# Reshaping a nanobody for a DUF4303 domain-containing protein

A tryptophan sits in an exposed loop of our target, its large aromatic face open to a partner. The target is a DUF4303 domain-containing protein, and the binder is a nanobody of 115 residues. Every structure here is modelled, and every verdict on binding is a computed prediction, not a measurement. Whether any of these designs really binds is unknown.

Target sequence: MLRMNKKMSDLINDMSCKTKSLPADLSNYISMGFCKRNGCQLLAALSSKDVNVDLETFPDKTGYECFFNSVHIDDYVESNYLDNAFLFIDELFKAWRQHNKNELVNAIVSKDEFGVVVKFHLERIGESWVSDNLEKYEEAILIANSTVDLPSIISSPGGTQISPTIVEIMRPE

Starting nanobody: QVQLVESGGGLVQAGGSLRLSCAASGFLSGLSDMAWYRQAPGKEREWVAAIMNIARKHKYADSVKGRFTISRDNAKNTVYLQMNSLKPEDTAVYYCYVKRRGEYWGQGTQVTVSA

A model of the two together, with the target as the first chain:
């Protein structure tokens, strides 16, 4: 499953795909692996904070996961935020597929004029972080689950333009 | 470095209103998730409200729903907590919180609600 709004598809279609590898700091968050807390899947590096937040504080486990599993790409690079975000979720999905063969995770990329944030959570029936109508958001938004090979889709030289309608039609059954 | 400065606390009678501000300075974009926590004497710190960067999601603790409103001014890098219909049990030190590469807390602002 891969979904995005028009703001995101326009940005991707104008990208030059300059970034070849993820900065070490970002890769380290992934290489430190995953842990489980209160039935939630977290990046271990992001779960060791002193913030004591009960699960009841969030409406669901997706909200709990998106609170902890949040990375501001603009904290780690000076430019090419989207390129780095897509490399990050590609590495994240590869690590997740090795970690857990039976469950999927969703990654959410959001961009405004200041930077790019990646959030991720376990895929659960009836739970979502964002609305079904991505066009109502002011941010550029992309959502992918861990079955997607996102860099191959986005990095294709002279390849197919990405549109929200085509992506929604390609939704898995 | 991120710095958070809370203001707007004070003494108010029950039923009154206060508006808290949290000004963020340093390297902070408008995409940050920002939250308000509060801590009453002898109690654990509790989450009050959050504004999440995607979709302007606003989340509230059940004890404050309908009375408190969180908002953000991205041009000023400032988050607000409008507190209406205040109760004595809302008496606490209110803290602003943001998570980026690290966790950042403000120094807190005291809110006291008299009966």
């Amino acid at each position: 499953m891969l979904r995005m709004n028009k703001k995101m598809s326009d940005l991707i279609n104008d990208m030059s795909c300059k970034t070849k590898s993820l900065p070490a700091d970002l890769s380290n968050y992934i290489s430190m692996g995953f842990c489980k807390r209160n039935g939630c899947q977290l990046l271990a590096a992001l779960s060791s904070k002193d913030v004591n937040v009960d699960l009841e504080t969030f409406p669901d486990k997706t909200g709990y996961e998106c609170f902890f599993n949040s990375v501001h790409i603009d904290d780690y690079v000076e430019s090419n935020y989207l390129d780095n975000a897509f490399l990050f979720i590609d590495e994240l999905f590869k690590a997740w597929r090795q970690h857990n063969k039976n469950e999927l995770v969703n990654a959410i990329v959001s961009k405004d004029e200041f930077g790019v944030v990646v959030k991720f959570h376990l895929e659960r029936i009836g739970e979502s972080w964002v609305s079904d109508n991505l066009e109502k958001y002011e941010e550029a938004i992309l959502i992918a689950n861990s079955t997607v090979d996102l860099p191959s889709i986005i990095s294709s030289p002279g390849g197919t333009q990405i549109s929200p309608t085509i992506v929604e039609i390609m939704r898995p059954e | 470095q991120v710095q958070l400065v809370e203001s707007g606390g004070g003494l108010v009678q029950a039923g009154g209103s206060l508006r808290l501000s949290c000004a963020a300075s340093g390297f902070l974009s408008g995409l940050s998730d920002m939250a308000w926590y509060r801590q009453a004497p002898g109690k654990e710190r509790e989450w009050v409200a959050a504004i999440m960067n995607i979709a302007r999601k606003h989340k509230y603790a059940d004890s404050v729903k309908g009375r408190f409103t969180i908002s953000r001014d991205n041009a000023k890098n400032t988050v607000y907590l409008q507190m209406n219909s205040l109760k004595p049990e809302d008496t606490a030190v209110y803290y602003c919180y943001v998570k980026r590469r690290g966790e950042y807390w403000g120094q807190g602002t005291q809110v006291t609600v008299s009966a």

Residues are numbered sequentially along each chain, so the nanobody numbers follow no antibody scheme.

That tryptophan is W129. Around it the target offers three other kinds of surface: greasy patches, including V51, F67 and V117; a lysine, K119, on a strand; and a cluster of acids, D25, D74 and D75, on helices. In the starting nanobody, M52 and K57 of CDR2 meet W129, D33 of CDR1 pairs with K119, and R100 and R101 of CDR3 face the acids.

Each mutant is compared with the parent sequence, meaning the best design so far. Try to guess each outcome before I give it.

## 1. F27M with R100K

We begin with two edits. F27, at the start of CDR1, has no steady contact with the target. R100, in CDR3, forms salt bridges with D74 and D75, hydrogen-bonds to H72, and packs against H72 and D75.

This mutant is expected to reduce affinity, so the parent sequence stays unchanged. K100 keeps both salt bridges and its packing but loses the hydrogen bond to H72. M27 only grazes F114. The lost hydrogen bond may matter, but the paired edits can't be separated.

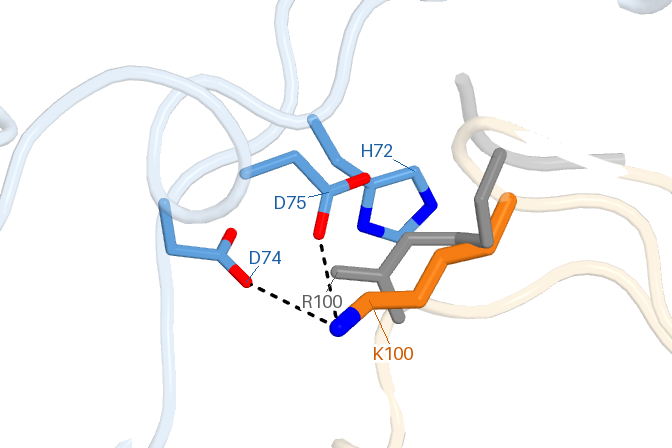
Close-up of R100K, old side chain gray and new one orange, with target residues H72, D74 and D75 in blue. Each close-up shows one of several predicted models, with close polar atoms joined by dashes; the text follows the consensus of the predictions, so the two can differ.

## 2. S32Y

S32 is a small CDR1 residue that makes slight contact with the target's H72. The edit puts a large aromatic ring there.

The mutant is less likely to bind, by the model, and the parent sequence stands. The prediction doesn't settle on a reliable placement, so there are no new contacts to read. Perhaps tyrosine is simply too bulky for this spot.

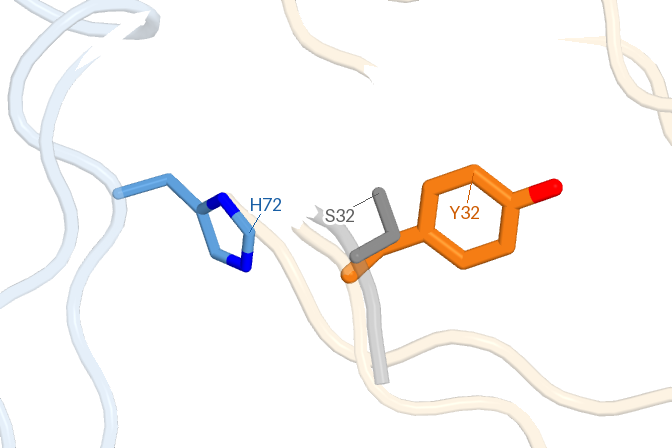
Close-up of S32Y, with target residue H72.

## 3. L31Y with R101L

L31, in CDR1, packs against the target's D112, V116 and V117. R101, in CDR3, forms a salt bridge with D25, hydrogen-bonds to the backbone of D75, and packs on D75 and Y76. Both change together here.

The modelled interaction gets much weaker, and neither edit is kept. Again the binding pose is too uncertain to interpret. R101L removes a positive charge that faces acids, which is a likely cause, though L31Y may share the blame.

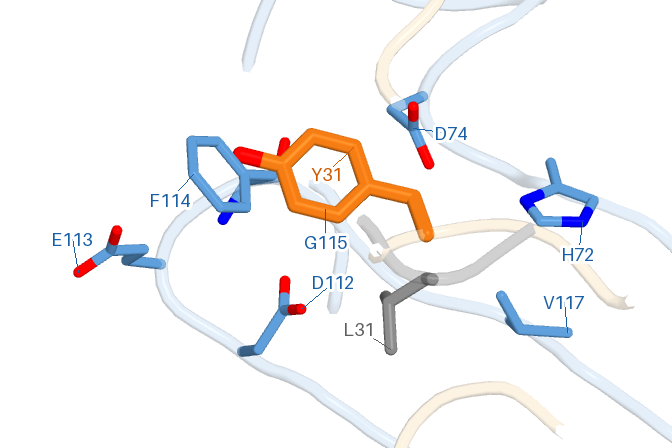
Close-up of L31Y, laid onto the earlier design's pose, with target residues H72, D74, D112, E113, F114, G115 and V117.

## 4. R101H

Now R101 changes alone. It starts with the same partners: D25, D75 and Y76.

Histidine here is expected to reduce affinity, and the parent sequence keeps its arginine. No dependable pose emerges. Histidine is shorter than arginine and mostly uncharged at neutral pH, so it is probably a poorer partner for D25.

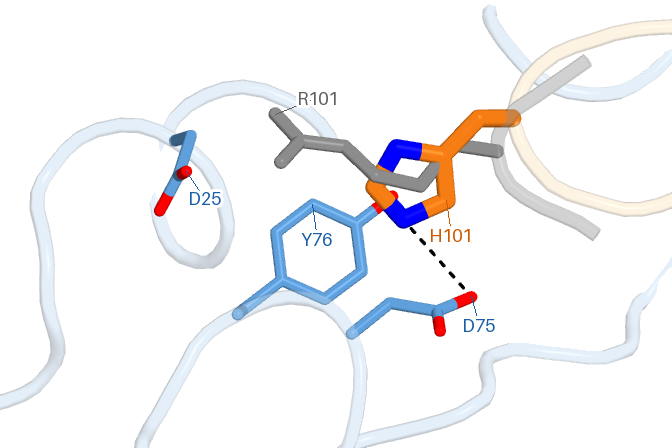
Close-up of R101H, with target residues D25, D75 and Y76.

## 5. A55D with R100Y

A55, in CDR2, lightly touches the target's Y137. R100 is the arginine that bridges D74 and D75 and also meets H72. One edit adds a negative charge, and the other removes a positive one.

By the model, this mutant is far less likely to bind, so both edits are dropped. Its position on the target can't be trusted, and no replacement contacts can be named. Losing the charge opposite D74 and D75 probably hurts, but A55D could contribute too.

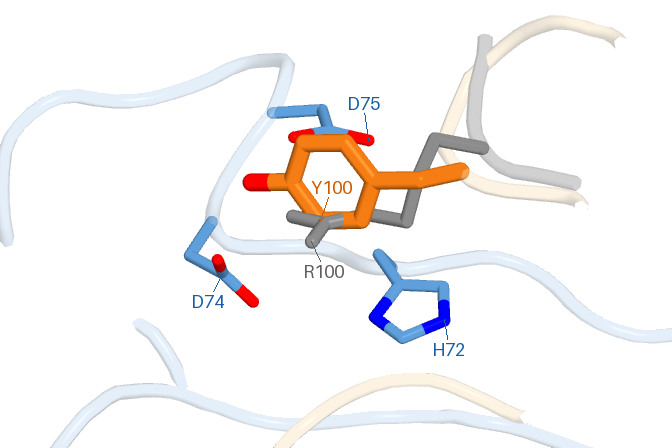
Close-up of R100Y, laid onto the earlier design's pose, with target residues H72, D74 and D75.

## 6. D33T

D33 lies in CDR1, and its one listed contact is a salt bridge with the target's K119. Threonine is smaller and polar, but uncharged.

The predicted affinity falls sharply, and D33 stays in the parent sequence. The model finds no firm pose for the mutant. The simplest inference is that threonine can't pair with the charge on K119.

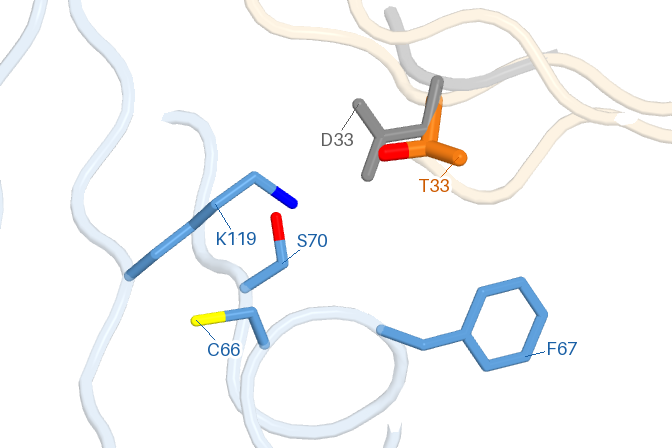
Close-up of D33T, laid onto the earlier design's pose, with target residues C66, F67, S70 and K119.

## 7. D33W

The same position now receives a large aromatic side chain. The residue being replaced is still the salt-bridge partner of K119.

The modelled interaction gets weaker, though the drop is smaller than with threonine. The parent sequence remains. This time there are contacts to examine: W33 packs on T57, F58 and F67, and the whole pose shifts. S29 gains a hydrogen bond to D74 and packing on G115, while the backbone of G30 hydrogen-bonds to D112. In exchange, L31 loses its packing on D112 and V117, and K57 loses its hydrogen bond to the backbone of W129. Tryptophan seems to find greasy company, but it leaves K119 without its charged partner.

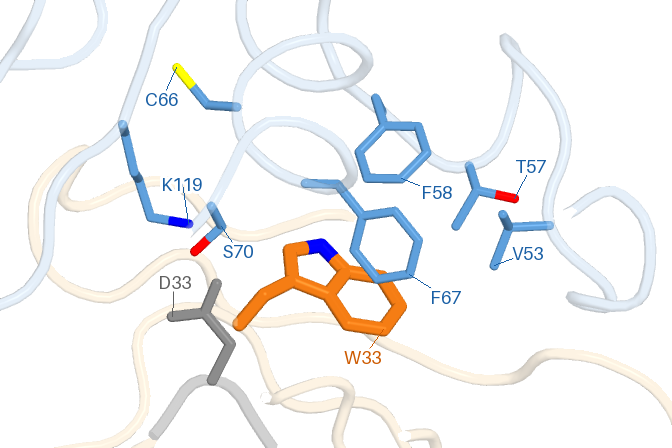
Close-up of D33W, with target residues V53, T57, F58, C66, F67, S70 and K119.

## 8. R101Y with E103N

R101 still holds D25 and D75 and packs on Y76. E103, further along CDR3, makes slight contact with the target's D50 and V51.

The pair is expected to reduce affinity greatly, and the parent sequence is unchanged. No clear pose comes back. Tyrosine carries no positive charge for D25, which may explain much of the loss, but this mutant can't tell us what E103N does alone.

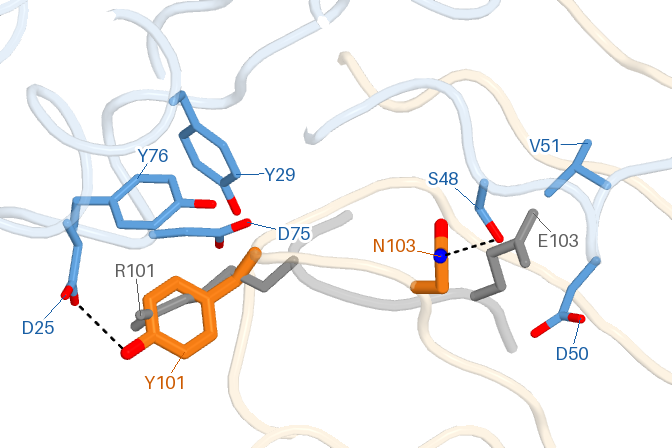
Close-up of R101Y and E103N, with target residues D25, Y29, S48, D50, V51, D75 and Y76.

## 9. E103S

Here E103 changes by itself. It lightly touches D50 and V51, and the edit swaps its acidic side chain for a small polar one.

The mutant is more likely to bind, by the model, and E103S is carried forward. S103 makes only slight contact with V51, and K57 loses its hydrogen bond to the backbone of W129. So the gain doesn't come from a richer set of contacts. It may come from removing a negative charge that sat close to the target's own acid, D50.

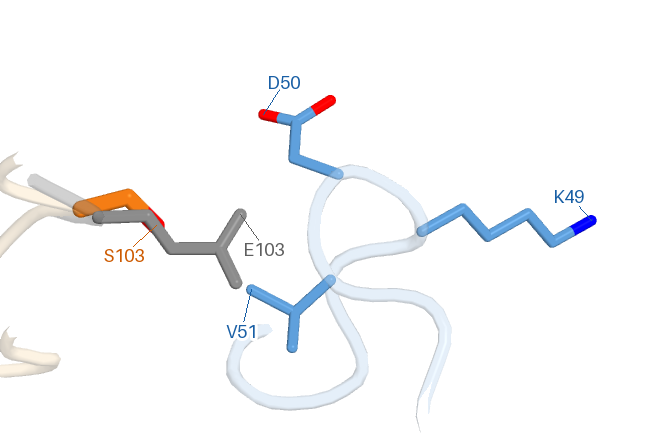
Close-up of E103S, with target residues K49, D50 and V51.

## 10. L28I with R56V

These edits are made in the parent sequence that now contains S103. L28, in CDR1, has no steady contact with the target. R56, in CDR2, forms a salt bridge with E139.

The modelled interaction gets stronger, and both edits join the parent sequence. V56 exchanges a backbone-to-backbone hydrogen bond with W129 and packs on V130. Next to it, N53 gains a hydrogen bond to S110 and a backbone one to W129, and I54 now packs on W129. I28 still has no steady contact. A greasy valine plausibly suits V130, but the gain belongs to the pair.

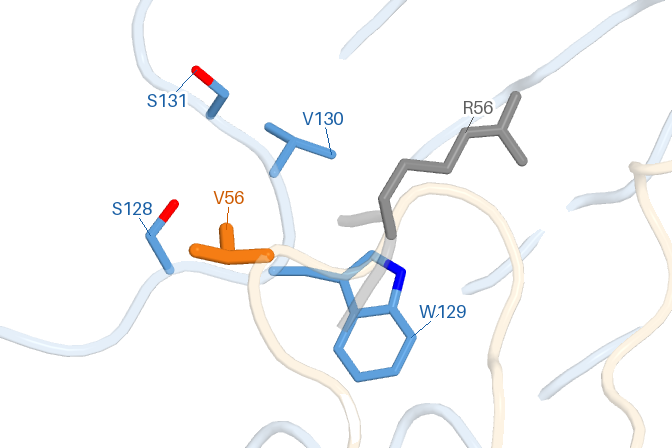
Close-up of R56V, with the old binder laid onto the new pose and target residues S128, W129, V130 and S131.

## 11. V56T

V56 is now the residue bonded through its backbone to W129 and packed on V130. Threonine is close to it in size, but more polar.

Predicted affinity is essentially unchanged, so the parent sequence keeps valine. T56 retains the backbone bond and the V130 packing, and adds packing on S131. Elsewhere, S29 loses a hydrogen bond to D112. Similar size probably explains the similar result.

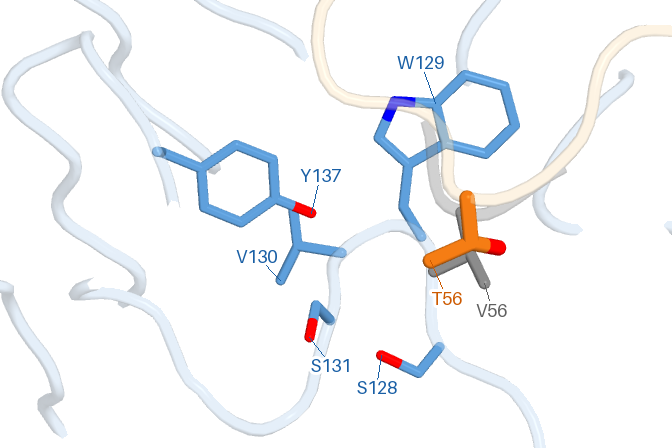
Close-up of V56T, with target residues S128, W129, V130, S131 and Y137.

## 12. R100Y

Tyrosine returns to position 100, this time without A55D. R100 still bridges D74 and D75, hydrogen-bonds to H72, and packs on H72 and D75.

The mutant is far less likely to bind, by the model, and R100 stays. The nanobody adopts a different pose, in which Y100 packs on W129. An aromatic contact with that tryptophan apparently doesn't make up for the lost charge opposite the two aspartates.

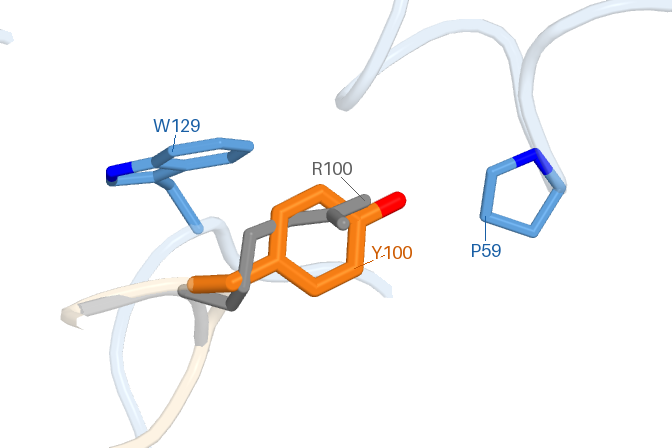
Close-up of R100Y, with the old binder laid onto the new pose and target residues P59 and W129.

## 13. V56F

We return to V56, with its backbone bond to W129 and its packing on V130. The edit brings in a much larger aromatic side chain.

The model sees no real difference in binding, and valine is kept. F56 packs on Y137 instead, giving up the backbone bond. I28 gains packing on F114, and K99 gains a hydrogen bond to the backbone of F68. Against that, S29 loses its bond to D112, L31 its packing on S110, and N53 its backbone bond to W129. The gains and losses may roughly cancel.

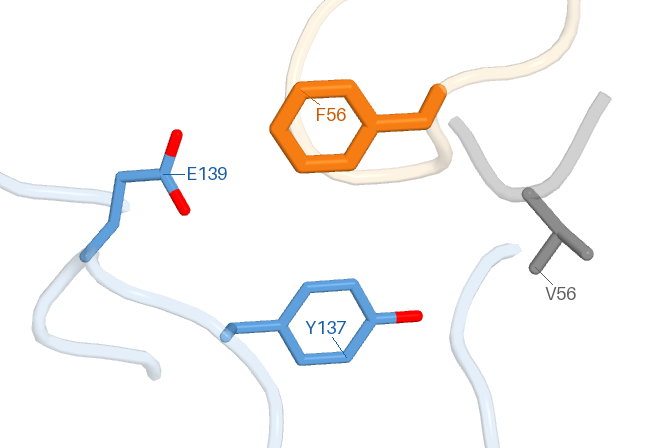
Close-up of V56F, with the old binder laid onto the new pose and target residues Y137 and E139.

## 14. R101V

R101 has its salt bridge with D25, hydrogen bonds to D75 through both side chain and backbone, and packing on D75 and Y76. Valine is small, greasy and uncharged.

This edit is expected to reduce affinity greatly, and the parent sequence keeps R101. The mutant's pose is unreliable, so its new contacts stay unknown. The missing positive charge is again the likeliest reason.

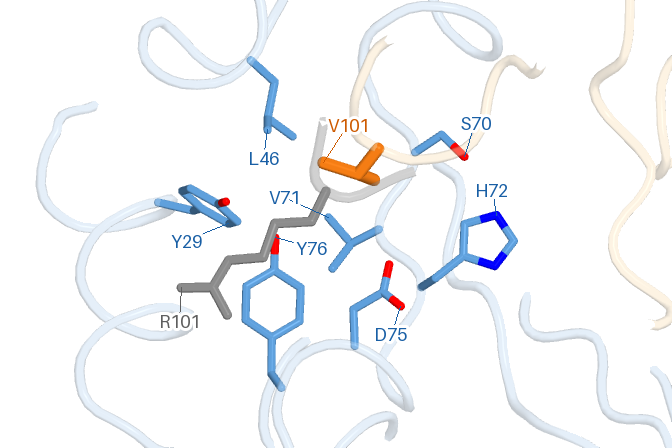
Close-up of R101V, laid onto the earlier design's pose, with target residues Y29, L46, S70, V71, H72, D75 and Y76.

## 15. S29F

S29, in CDR1, hydrogen-bonds to the target's D112 and packs on F114. The edit trades this small polar residue for a large aromatic one.

The modelled interaction gets much stronger, and S29F enters the parent sequence. Yet F29 itself has no steady contact with the target. Its neighbour I28 now packs on D74 and F114, and Y37 gains a hydrogen bond to the backbone of V51. Meanwhile L31 loses packing on S110, R100 its hydrogen bond to H72, and R101 its bond to the backbone of D75. These contacts don't fully explain so large a gain; an indirect effect on CDR1 is possible.

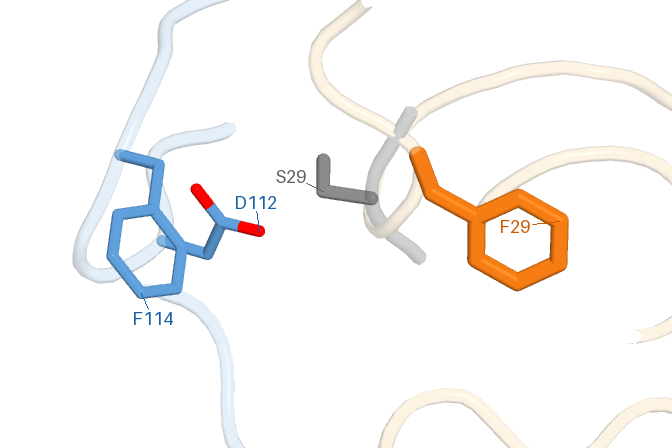
Close-up of S29F, with target residues D112 and F114.

## 16. S32P with R101D

S32 still lightly touches H72. R101 keeps its salt bridge with D25 and its packing on D75 and Y76. The second edit reverses a charge.

By the model, binding becomes far less likely, and both edits are left out. No trustworthy pose is found. Aspartate would place a negative charge near D25 and D75, a probable source of repulsion, although S32P may add to the damage.

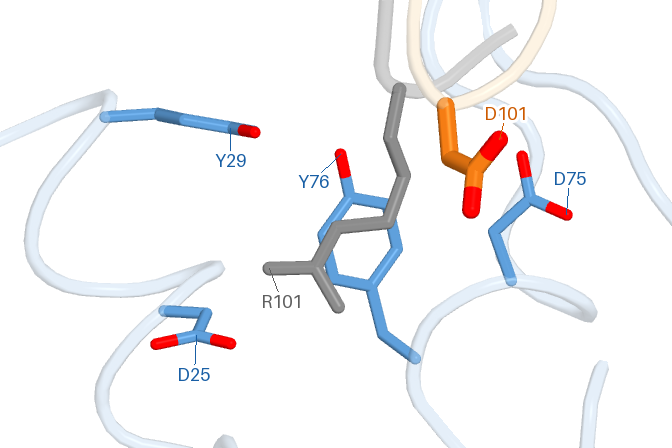
Close-up of R101D, laid onto the earlier design's pose, with target residues D25, Y29, D75 and Y76.

## 17. D33E with M52Y

D33 holds K119 through a salt bridge. M52, in CDR2, packs on F67 and W129. One edit lengthens an acid, and the other replaces a flexible greasy chain with an aromatic ring.

The pair is expected to reduce affinity greatly, so the parent sequence stands. E33 keeps the salt bridge, and Y52 still packs on W129 but no longer on F67. W105 gains packing on V51, while Y37 loses its bond to the backbone of V51, W47 its packing on V53, and N53 its bond to S110. The lost F67 packing may contribute, but the two edits can't be judged separately.

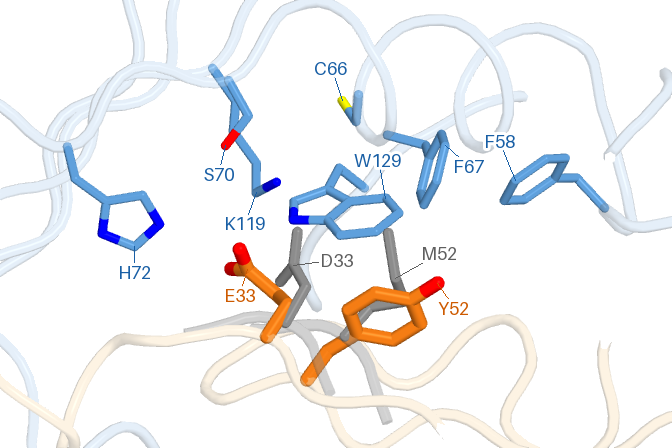
Close-up of M52Y and D33E, with target residues F58, C66, F67, S70, H72, K119 and W129.

## The design we finish with

The overall best is the parent sequence carrying L28I, S29F, R56V and E103S. Its predicted binding is much stronger than the starting nanobody's.

Final nanobody: QVQLVESGGGLVQAGGSLRLSCAASGFIFGLSDMAWYRQAPGKEREWVAAIMNIAVKHKYADSVKGRFTISRDNAKNTVYLQMNSLKPEDTAVYYCYVKRRGSYWGQGTQVTVSA

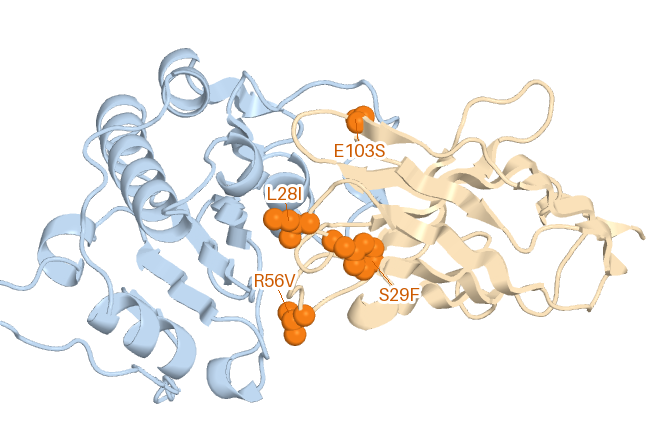
The whole final complex, target pale blue and binder pale orange, with the side chains that differ from the start shown as orange spheres.

## What this target wants from a binder

Start with charge. The predictions favor arginine at positions 100 and 101, facing D74 and D75 from one and D25 from the other. At 101, histidine and valine each fare worse alone; leucine, tyrosine and aspartate also fail, but alongside other edits. At 100, tyrosine fails alone, while lysine was tried only with F27M. Position 33 wants an acid for K119: threonine and tryptophan both lower predicted affinity. Aspartate is the safer choice, since glutamate keeps the bridge but was tried only with M52Y.

Then come the greasy contacts. L31 packs along V116 and V117, and M52 reaches both F67 and W129. Keeping them is sensible, though their replacements were never tested alone. Position 56 is tolerant: valine, threonine and phenylalanine are predicted to perform about equally.

Finally, look at the quieter positions. Phenylalanine at 29 is strongly favored, even without steady contact of its own. Serine at 103 is preferred to glutamate, and in the final model it hydrogen-bonds to D50. At 32, small serine looks better than bulky tyrosine.

So the predictions favor positive charge toward the aspartates, an acid toward K119, and greasy side chains around F67, V117 and W129. They advise against giving up the arginines, even for a new aromatic contact with W129.